A binder for this site on the EthD domain-containing protein from Mycobacteriales has to cover greasy side chains while accommodating the charges beside them. Phenylalanines, methionines and prolines share the surface with lysine, arginine and aspartate, spread over helices, loops and a strand. The binder is a nanobody, with each chain numbered sequentially. All structures and outcomes here come from a structural model: plausible predictions that no experiment has checked.

Target: MARGMLIVESRPSSEDRRDEFDEWYVEVHMPEVLALDGFVSARRFRPLDGDGPYVSVYDMEGDDIGAIAKSMFAHARNGGFQMSDAMQFDPPPAMRVMELTTDLARAV

Starting nanobody: QVQLQESGGGLVQPGGSLRLSCAASGSLSLIFPEGWYRQPPGKQREWVATIVNERDPYYADSVKGRFAISRDNAKNTVYLQMNDLKPEDTAVYYCNAAGPGDNSWGQGTQVTVSS

Predicted starting complex, target first:
Amino acid sequence: MARGMLIVESRPSSEDRRDEFDEWYVEVHMPEVLALDGFVSARRFRPLDGDGPYVSVYDMEGDDIGAIAKSMFAHARNGGFQMSDAMQFDPPPAMRVMELTTDLARAV
Amino acid sequence: QVQLQESGGGLVQPGGSLRLSCAASGSLSLIFPEGWYRQPPGKQREWVATIVNERDPYYADSVKGRFAISRDNAKNTVYLQMNDLKPEDTAVYYCNAAGPGDNSWGQGTQVTVSS
């Protein structure tokens, strides 16, 4: 059983649509991703300093992390996600698929 | 790797139409979404349209109702139908395919709208 993540950087299409972007992302988009096989949890981060992108991290578990990611992209192409133009497409969202190699906890 | 090739640009009069094509080749299993961008003379590149799937297009306000983005999954080709063209639509048009890692960009095709 492999573990990995999908990391996504995204921005609101404009400042006055930030609340719409946040609401759609949290209430619609993240739950739809988590409903797919192999996606187990998600965290979303706002930039602390300046106008950088939001970052979403989706934790993945399964026999083949690459296959889980491919299934998600196929689901998107088949109309499985409710997308929103409150998300900026210039630049387009940036994505990475990563496999976990080390899981080290802080000693108490 | 994904490689993208635009075609269909040219010179057209105001009010005319053009259809741009973006043919994709290489590893397509991780591509999502695809889009069209343009760079007007002396300006920064700007977003035109994005397609998530065959029935889920999004457009910049300046082109809504005039441009239509579509995708032929069998040919791995994205199209931009541009109608009622205006001088301000003059630009180099680029297609883009988003996906894990770096986004893929085409070489561009010139569209010139001039009377």

Each mutant is compared with the baseline, the best design so far. Edited residues belong to the nanobody, and the residues they touch belong to the target.

## Mutant 1: CDR3

Q: Pro100 rests on the target's Phe73 and Val97, while Asn103 grazes Pro92 and Pro93. What do P100V and N103D do?

A: The calculation strongly disfavors them. It finds no reliable binding arrangement, so there are no contacts to explain why.

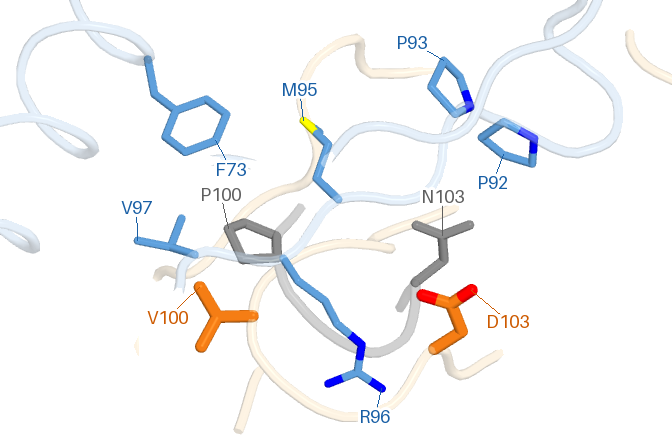
P100V and N103D overlaid on the earlier pose near Phe73, Pro92 and Val97, with old side chains gray, new ones orange and target residues blue. In every panel, a dashed line is a polar contact in that particular model; the description keeps to bonds found in a majority of the models.

## Mutant 2: All three loops

Q: Ser29 touches Lys70, Asp56 brushes Phe81 and Met83, and Pro100 meets Phe73 and Val97. How do S29P, D56R and P100R fare?

A: Predicted binding weakens sharply, and the nanobody's placement becomes uncertain. Arg100 might be repelled by the target's nearby Arg96, but any of the edits could be responsible.

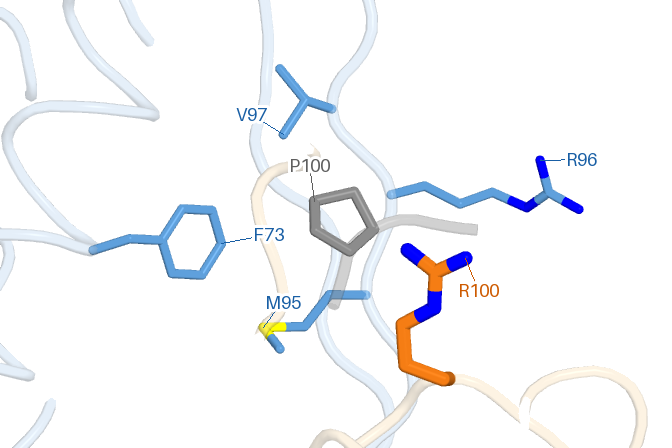
P100R overlaid on the earlier pose beside Phe73, Arg96 and Val97.

## Mutant 3: Positions 29 and 53

Q: Ser29 lies against Lys70, and Asn53 against Gly79. What follows from S29W and N53T?

A: They are predicted to weaken binding. Both new residues keep the same partners, but the nanobody's Leu30 loses Lys70, and its Trp47 loses Phe89 and a hydrogen bond to Asp90. The bulky tryptophan may shift the fit.

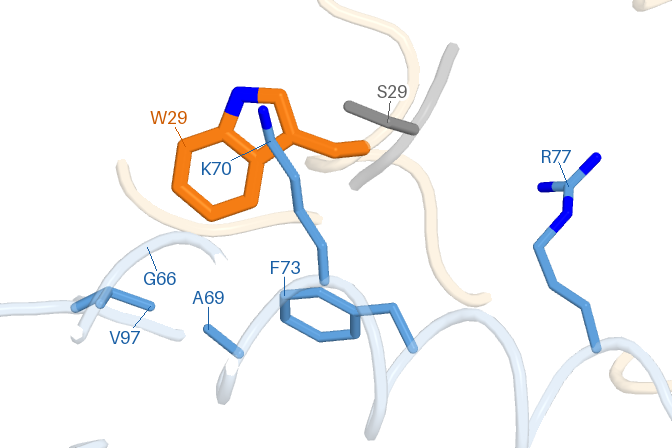
S29W near Lys70 and Phe73.

## Mutant 4: Positions 100 and 101

Q: Pro100 covers Phe73 and Val97, and Gly101 forms a backbone-to-backbone hydrogen bond with Met95. What about P100L with G101D?

A: This pair is heavily disfavored by the calculation, with no dependable pose. Lying against the target's strand may require glycine's small size or flexibility.

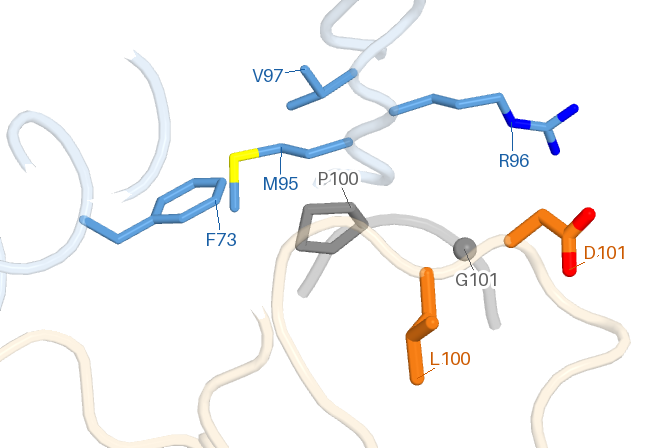
P100L and G101D near Phe73, Met95, Arg96 and Val97.

## Mutant 5: Positions 29 and 30

Q: Ser29 and Leu30 both touch the helical Lys70, and Leu30 also reaches Phe73. How does the helix receive S29D and L30F?

A: The calculation favors this mutant, which becomes the baseline. Asp29 forms a salt bridge with Lys70, and Phe30 spreads across Ala69, Lys70 and Phe73. Charge pairing and broader nonpolar contact probably both help.

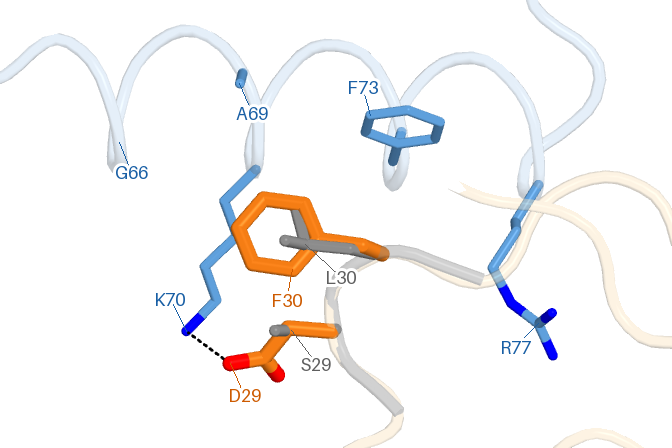
S29D and L30F with Ala69, Lys70 and Phe73.

## Mutant 6: Positions 53 and 58

Q: Asn53 touches Gly79, while Tyr58 now sits on Ser84 and Asp85. What happens with N53D and Y58F?

A: Binding is predicted to strengthen greatly, and both edits carry forward. Asp53 stays on Gly79, and Phe58 adds Met83 and Phe89 to its partners. Shedding the hydroxyl may let the ring settle onto these greasy residues, though Asp53 could share the credit.

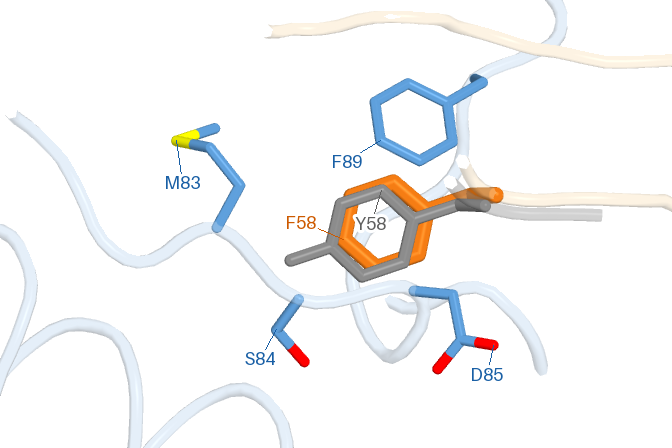
Y58F with Met83, Ser84, Asp85 and Phe89.

## Mutant 7: Positions 100 and 103

Q: Pro100 contacts Phe73 and Val97. Asn103 now leans on Pro92 and hydrogen-bonds to Pro93's backbone. What comes of P100S and N103L?

A: The result is a large loss of predicted binding. Ser100 gains a hydrogen bond to Val97's backbone, but Leu103 cannot keep the one to Pro93. That loss may matter, as may a broken salt bridge between the nanobody's Glu34 and the target's Arg77.

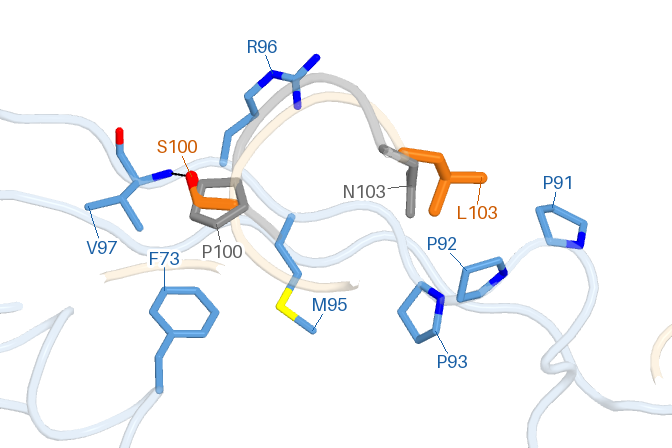
P100S and N103L near Phe73, Pro92, Pro93 and Val97.

## Mutant 8: Positions 29 and 96

Q: Asp29 pairs with Lys70, and the nanobody's Asn96 touches Pro92. How do D29L and N96L compare?

A: They are strongly disfavored by the calculation. Leu96 keeps Pro92, but Leu29 hardly reaches Lys70. Giving up the salt bridge is a likely cost.

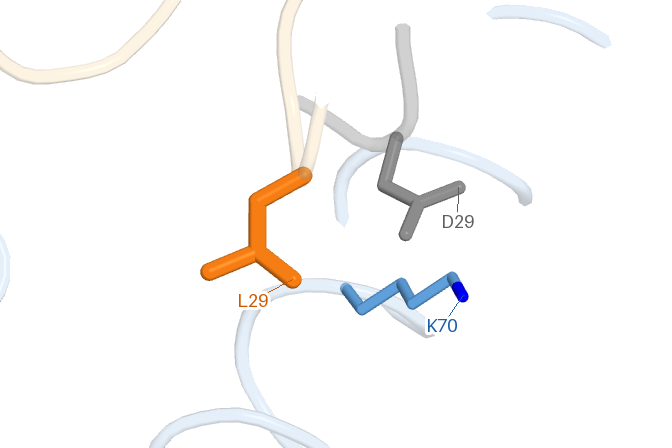
D29L beside Lys70.

## Mutant 9: Positions 30 and 100

Q: Phe30 spans Ala69, Lys70 and Phe73, while Pro100 meets Phe73 and Val97. What do F30R and P100E bring?

A: Predicted binding falls steeply. Arg30 retains only Phe73, the neighboring Asp29 loses its salt bridge, and Glu100 trades Phe73 for Arg96. A positive charge probably sits poorly beside Lys70.

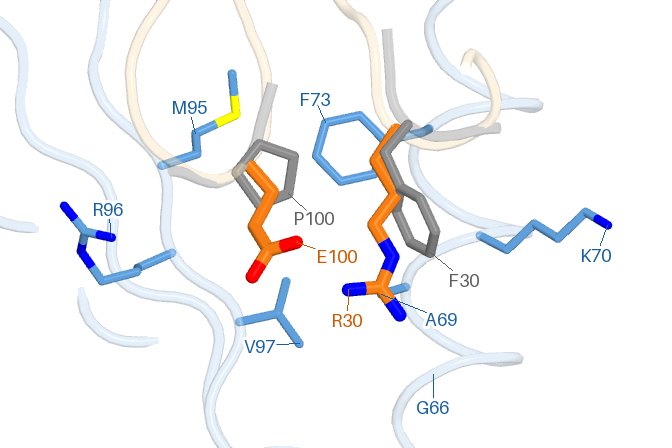
F30R and P100E near Lys70, Phe73, Arg96 and Val97.

## Mutant 10: Positions 31 and 32

Q: Ile31 hydrogen-bonds to Arg77 through its backbone, and Phe32 nestles among Phe73, Ala76, Arg77 and Met83. What is the effect of I31F and F32M?

A: The calculation disfavors them by a wide margin. Phe31 preserves the hydrogen bond, but Met32 loses Phe73 and Met83, and salt bridges to the target's Arg77 and Asp90 disappear. A flexible chain may fill this patch less well than a ring.

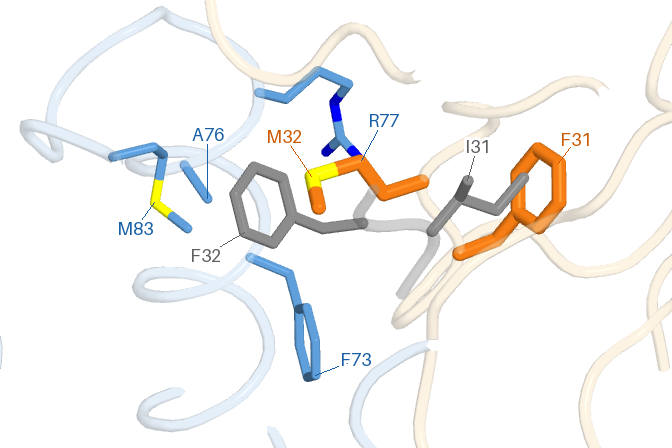
I31F and F32M with Phe73, Ala76, Arg77 and Met83.

## Mutant 11: Positions 50 and 56

Q: Thr50 rests on Phe89, and Asp56 skims Met83. Where do T50G and D56V lead?

A: They are predicted to weaken binding severely, leaving no trustworthy pose. Glycine may leave a gap at Phe89, though that is conjecture.

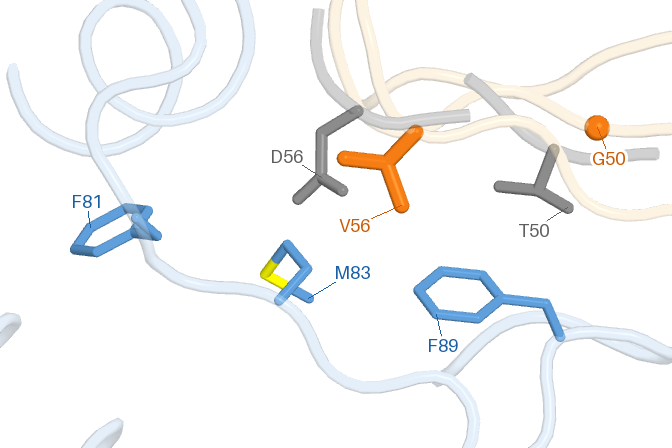
T50G and D56V near Phe81, Met83 and Phe89.

## Mutant 12: Positions 50 and 99

Q: Thr50 touches Phe89, while Gly99 just brushes Phe73 and Met95. How do T50R and G99Y do?

A: The pair is heavily disfavored by the calculation, which cannot place the nanobody reliably. Either large side chain could be crowding the interface.

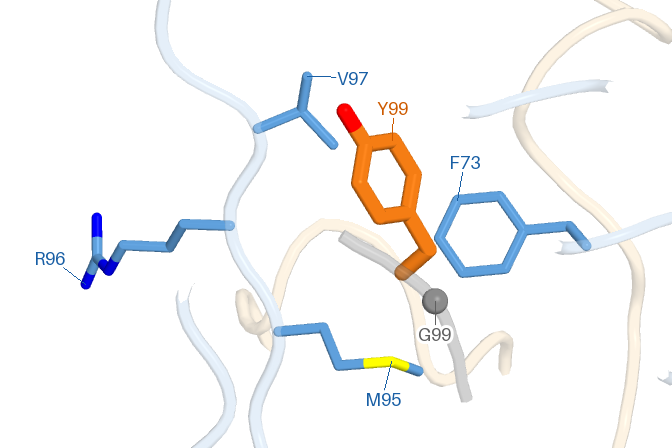
G99Y near Phe73, Met95, Arg96 and Val97.

## Mutant 13: Positions 33, 56 and 100

Q: Pro33 touches Pro93, Asp56 grazes Met83, and Pro100 lies on Phe73 and Val97. What about P33L, D56N and P100S together?

A: The trio is predicted to strengthen binding and becomes the baseline. Leu33 adds Phe89, Asn56 hydrogen-bonds to the backbones of Phe81 and Met83, and Ser100 bonds to Val97's backbone. Unlike aspartate, asparagine can donate hydrogen bonds, which may suit this loop. Ser100 also appears in mutant 7, so its value remains uncertain.

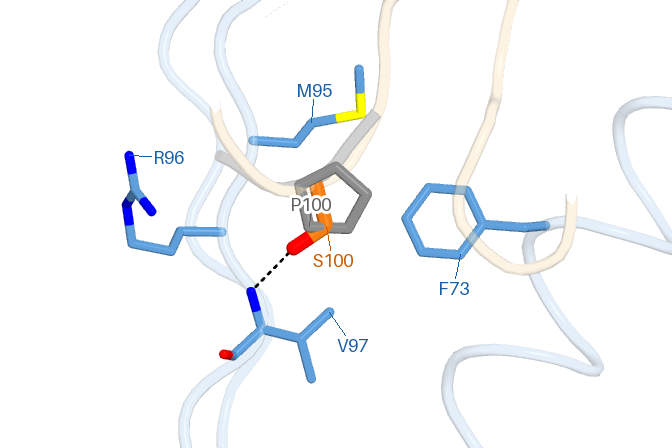
P100S with Phe73, Met95, Arg96 and Val97.

## Mutant 14: Positions 32 and 33

Q: Phe32 now contacts Met72, Phe73, Ala76, Phe81, Met83 and Met95, while Leu33 touches Phe89 and Pro93. What do F32R and L33W change?

A: Modelled binding weakens. Trp33 reaches more of the target, but Arg32 loses Met72, Phe81 and Met83, and the nanobody's Gly101 loses its bond to Met95. Placing a charge in this greasy pocket probably outweighs the added contact.

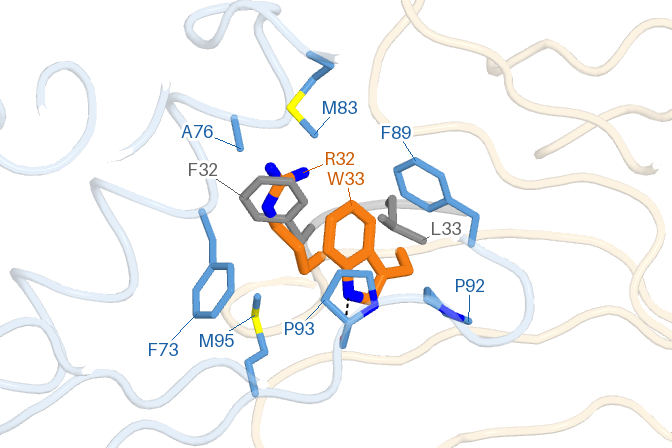
F32R and L33W with Phe73, Met83, Phe89, Pro93 and Met95.

## Mutant 15: Positions 57 and 100

Q: Pro57 has no lasting target contact, and Ser100 touches Phe73 and bonds to Val97's backbone. How do P57I and S100D fare?

A: The calculation favors them, and both join the baseline. Asp100 keeps serine's contacts and also presses against Val97. Its charge may suit the nearby Arg96, although no salt bridge appears. Ile57 has no steady partner but could affect the loop's shape.

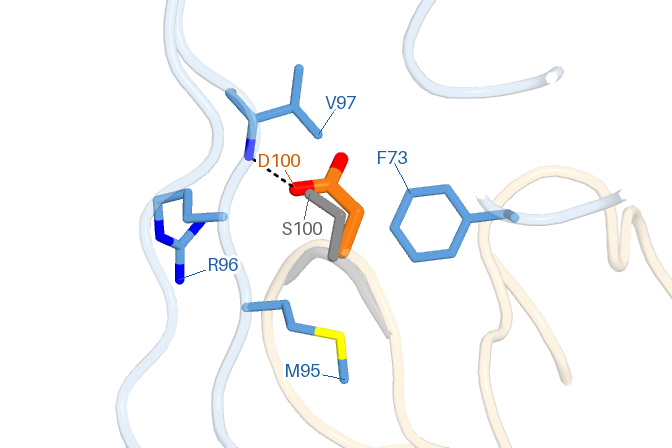
S100D with Phe73, Met95, Arg96 and Val97.

## Mutant 16: Positions 33, 53 and 100

Q: Leu33 meets Phe89 and Pro93, Asp53 meets Gly79, and Asp100 holds Phe73 and Val97. What follows from L33M, D53R and D100P?

A: Binding is predicted to be far weaker. Arg53 gains hydrogen bonds to Asn78 and Arg77's backbone, but Met33 loses Pro93 and Pro100 loses Val97. The nanobody's Phe32 also slips from Met72, Ala76 and Phe81, suggesting that the new bonds cannot repay the lost packing.

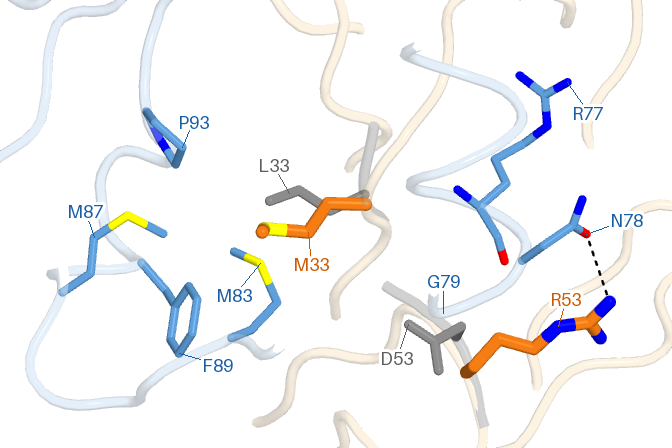
L33M and D53R near Arg77, Asn78, Gly79, Phe89 and Pro93.

## Mutant 17: Positions 58 and 101

Q: Phe58 covers Met83, Ser84, Asp85 and Phe89, and Gly101 bonds to Met95's backbone. What happens with F58L and G101E?

A: The calculation strongly disfavors this mutant. Glu101 keeps the backbone bond and adds a salt bridge to Arg96, but Leu58 loses Met83 and Ser84. Leucine may be too small here, and replacing the glycine may strain CDR3.

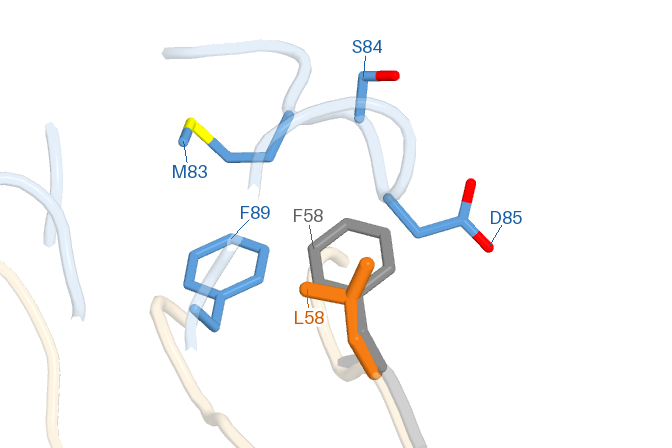
F58L with Met83, Ser84, Asp85 and Phe89.

## Mutant 18: Positions 50 and 99

Q: Thr50 sits on Phe89, and Gly99 lightly touches Phe73 and Met95. What comes of T50Y and G99M?

A: Predicted binding drops sharply. Tyr50 adds Pro92 and Met99 only skims Met95, while the nanobody's Phe32 loses Met72, Ala76 and Phe81. The extra bulk may push that ring out of its pocket.

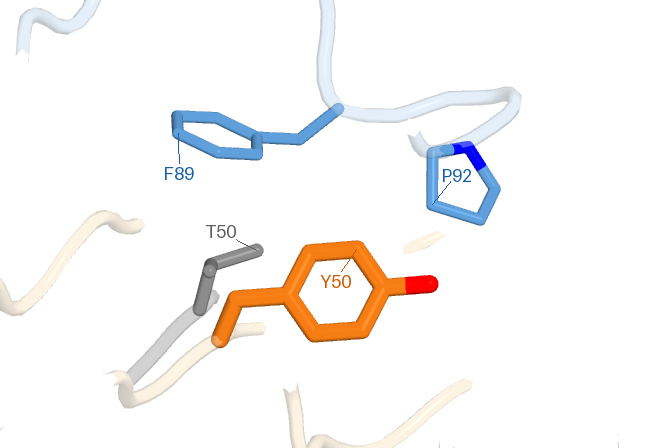
T50Y with Phe89 and Pro92.

## Mutant 19: Positions 33 and 34

Q: Leu33 contacts Phe89 and Pro93, and Glu34 forms a salt bridge with Arg77. What do L33F and E34V do?

A: Predicted binding is essentially unchanged, so the baseline stays. Phe33 adds Met83, Met87 and Met95, while Val34 loses steady contact with the target. Extra packing may offset the missing salt bridge.

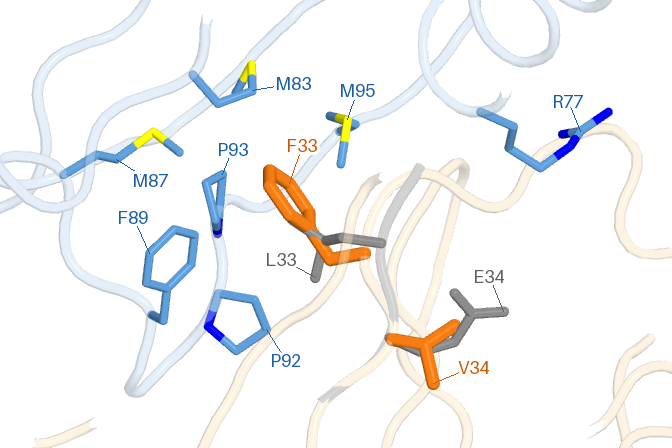
L33F and E34V near Arg77, Met83, Met87, Phe89 and Met95.

## What this target wants

The best design is mutant 15, predicted to bind far more strongly than the start. It carries S29D, L30F, P33L, N53D, D56N, P57I, Y58F and P100D.

Final nanobody: QVQLQESGGGLVQPGGSLRLSCAASGSLDFIFLEGWYRQPPGKQREWVATIVDERNIFYADSVKGRFAISRDNAKNTVYLQMNDLKPEDTAVYYCNAAGDGDNSWGQGTQVTVSS

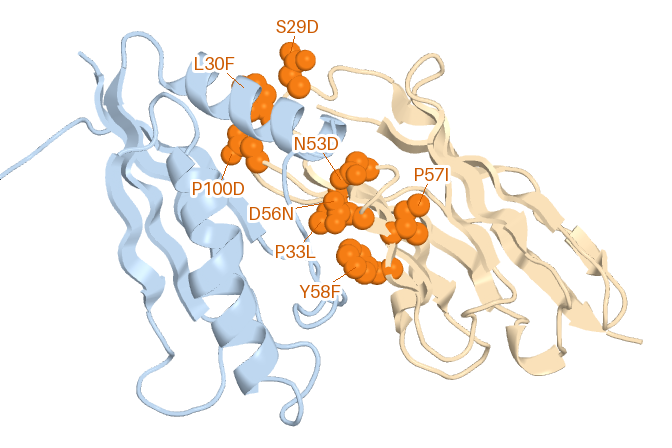
The final complex, with the target pale blue, the nanobody pale orange and side chains that differ from the start as orange spheres.

The predictions favor phenylalanines on the greasy patches: the nanobody's Phe30 on the helix, Phe32 in the pocket around the target's Phe73 and Met83, and Phe58 across Met83 and Phe89. Position 33 suits a hydrophobe such as leucine, while the nanobody's Thr50 and framework Tyr37 and Trp47 also hold the target's Phe89.

Around that core, they favor acids facing positive charges, with the nanobody's Asp29, Glu34 and Asp102 pairing with the target's Lys70, Arg77 and Arg96, respectively. Short polar side chains at 56 and 100 hydrogen-bond to exposed target backbone, and Asp53 rests on the target's Gly79.

The calculation disfavors mutants that put arginine at 30 or 32, remove the ring at 58, or replace Thr50, Gly99 or Gly101. Because edits always come in groups, these individual preferences remain inferences. Above all, the predictions argue against gaining contacts at the expense of Phe32's seat in its pocket.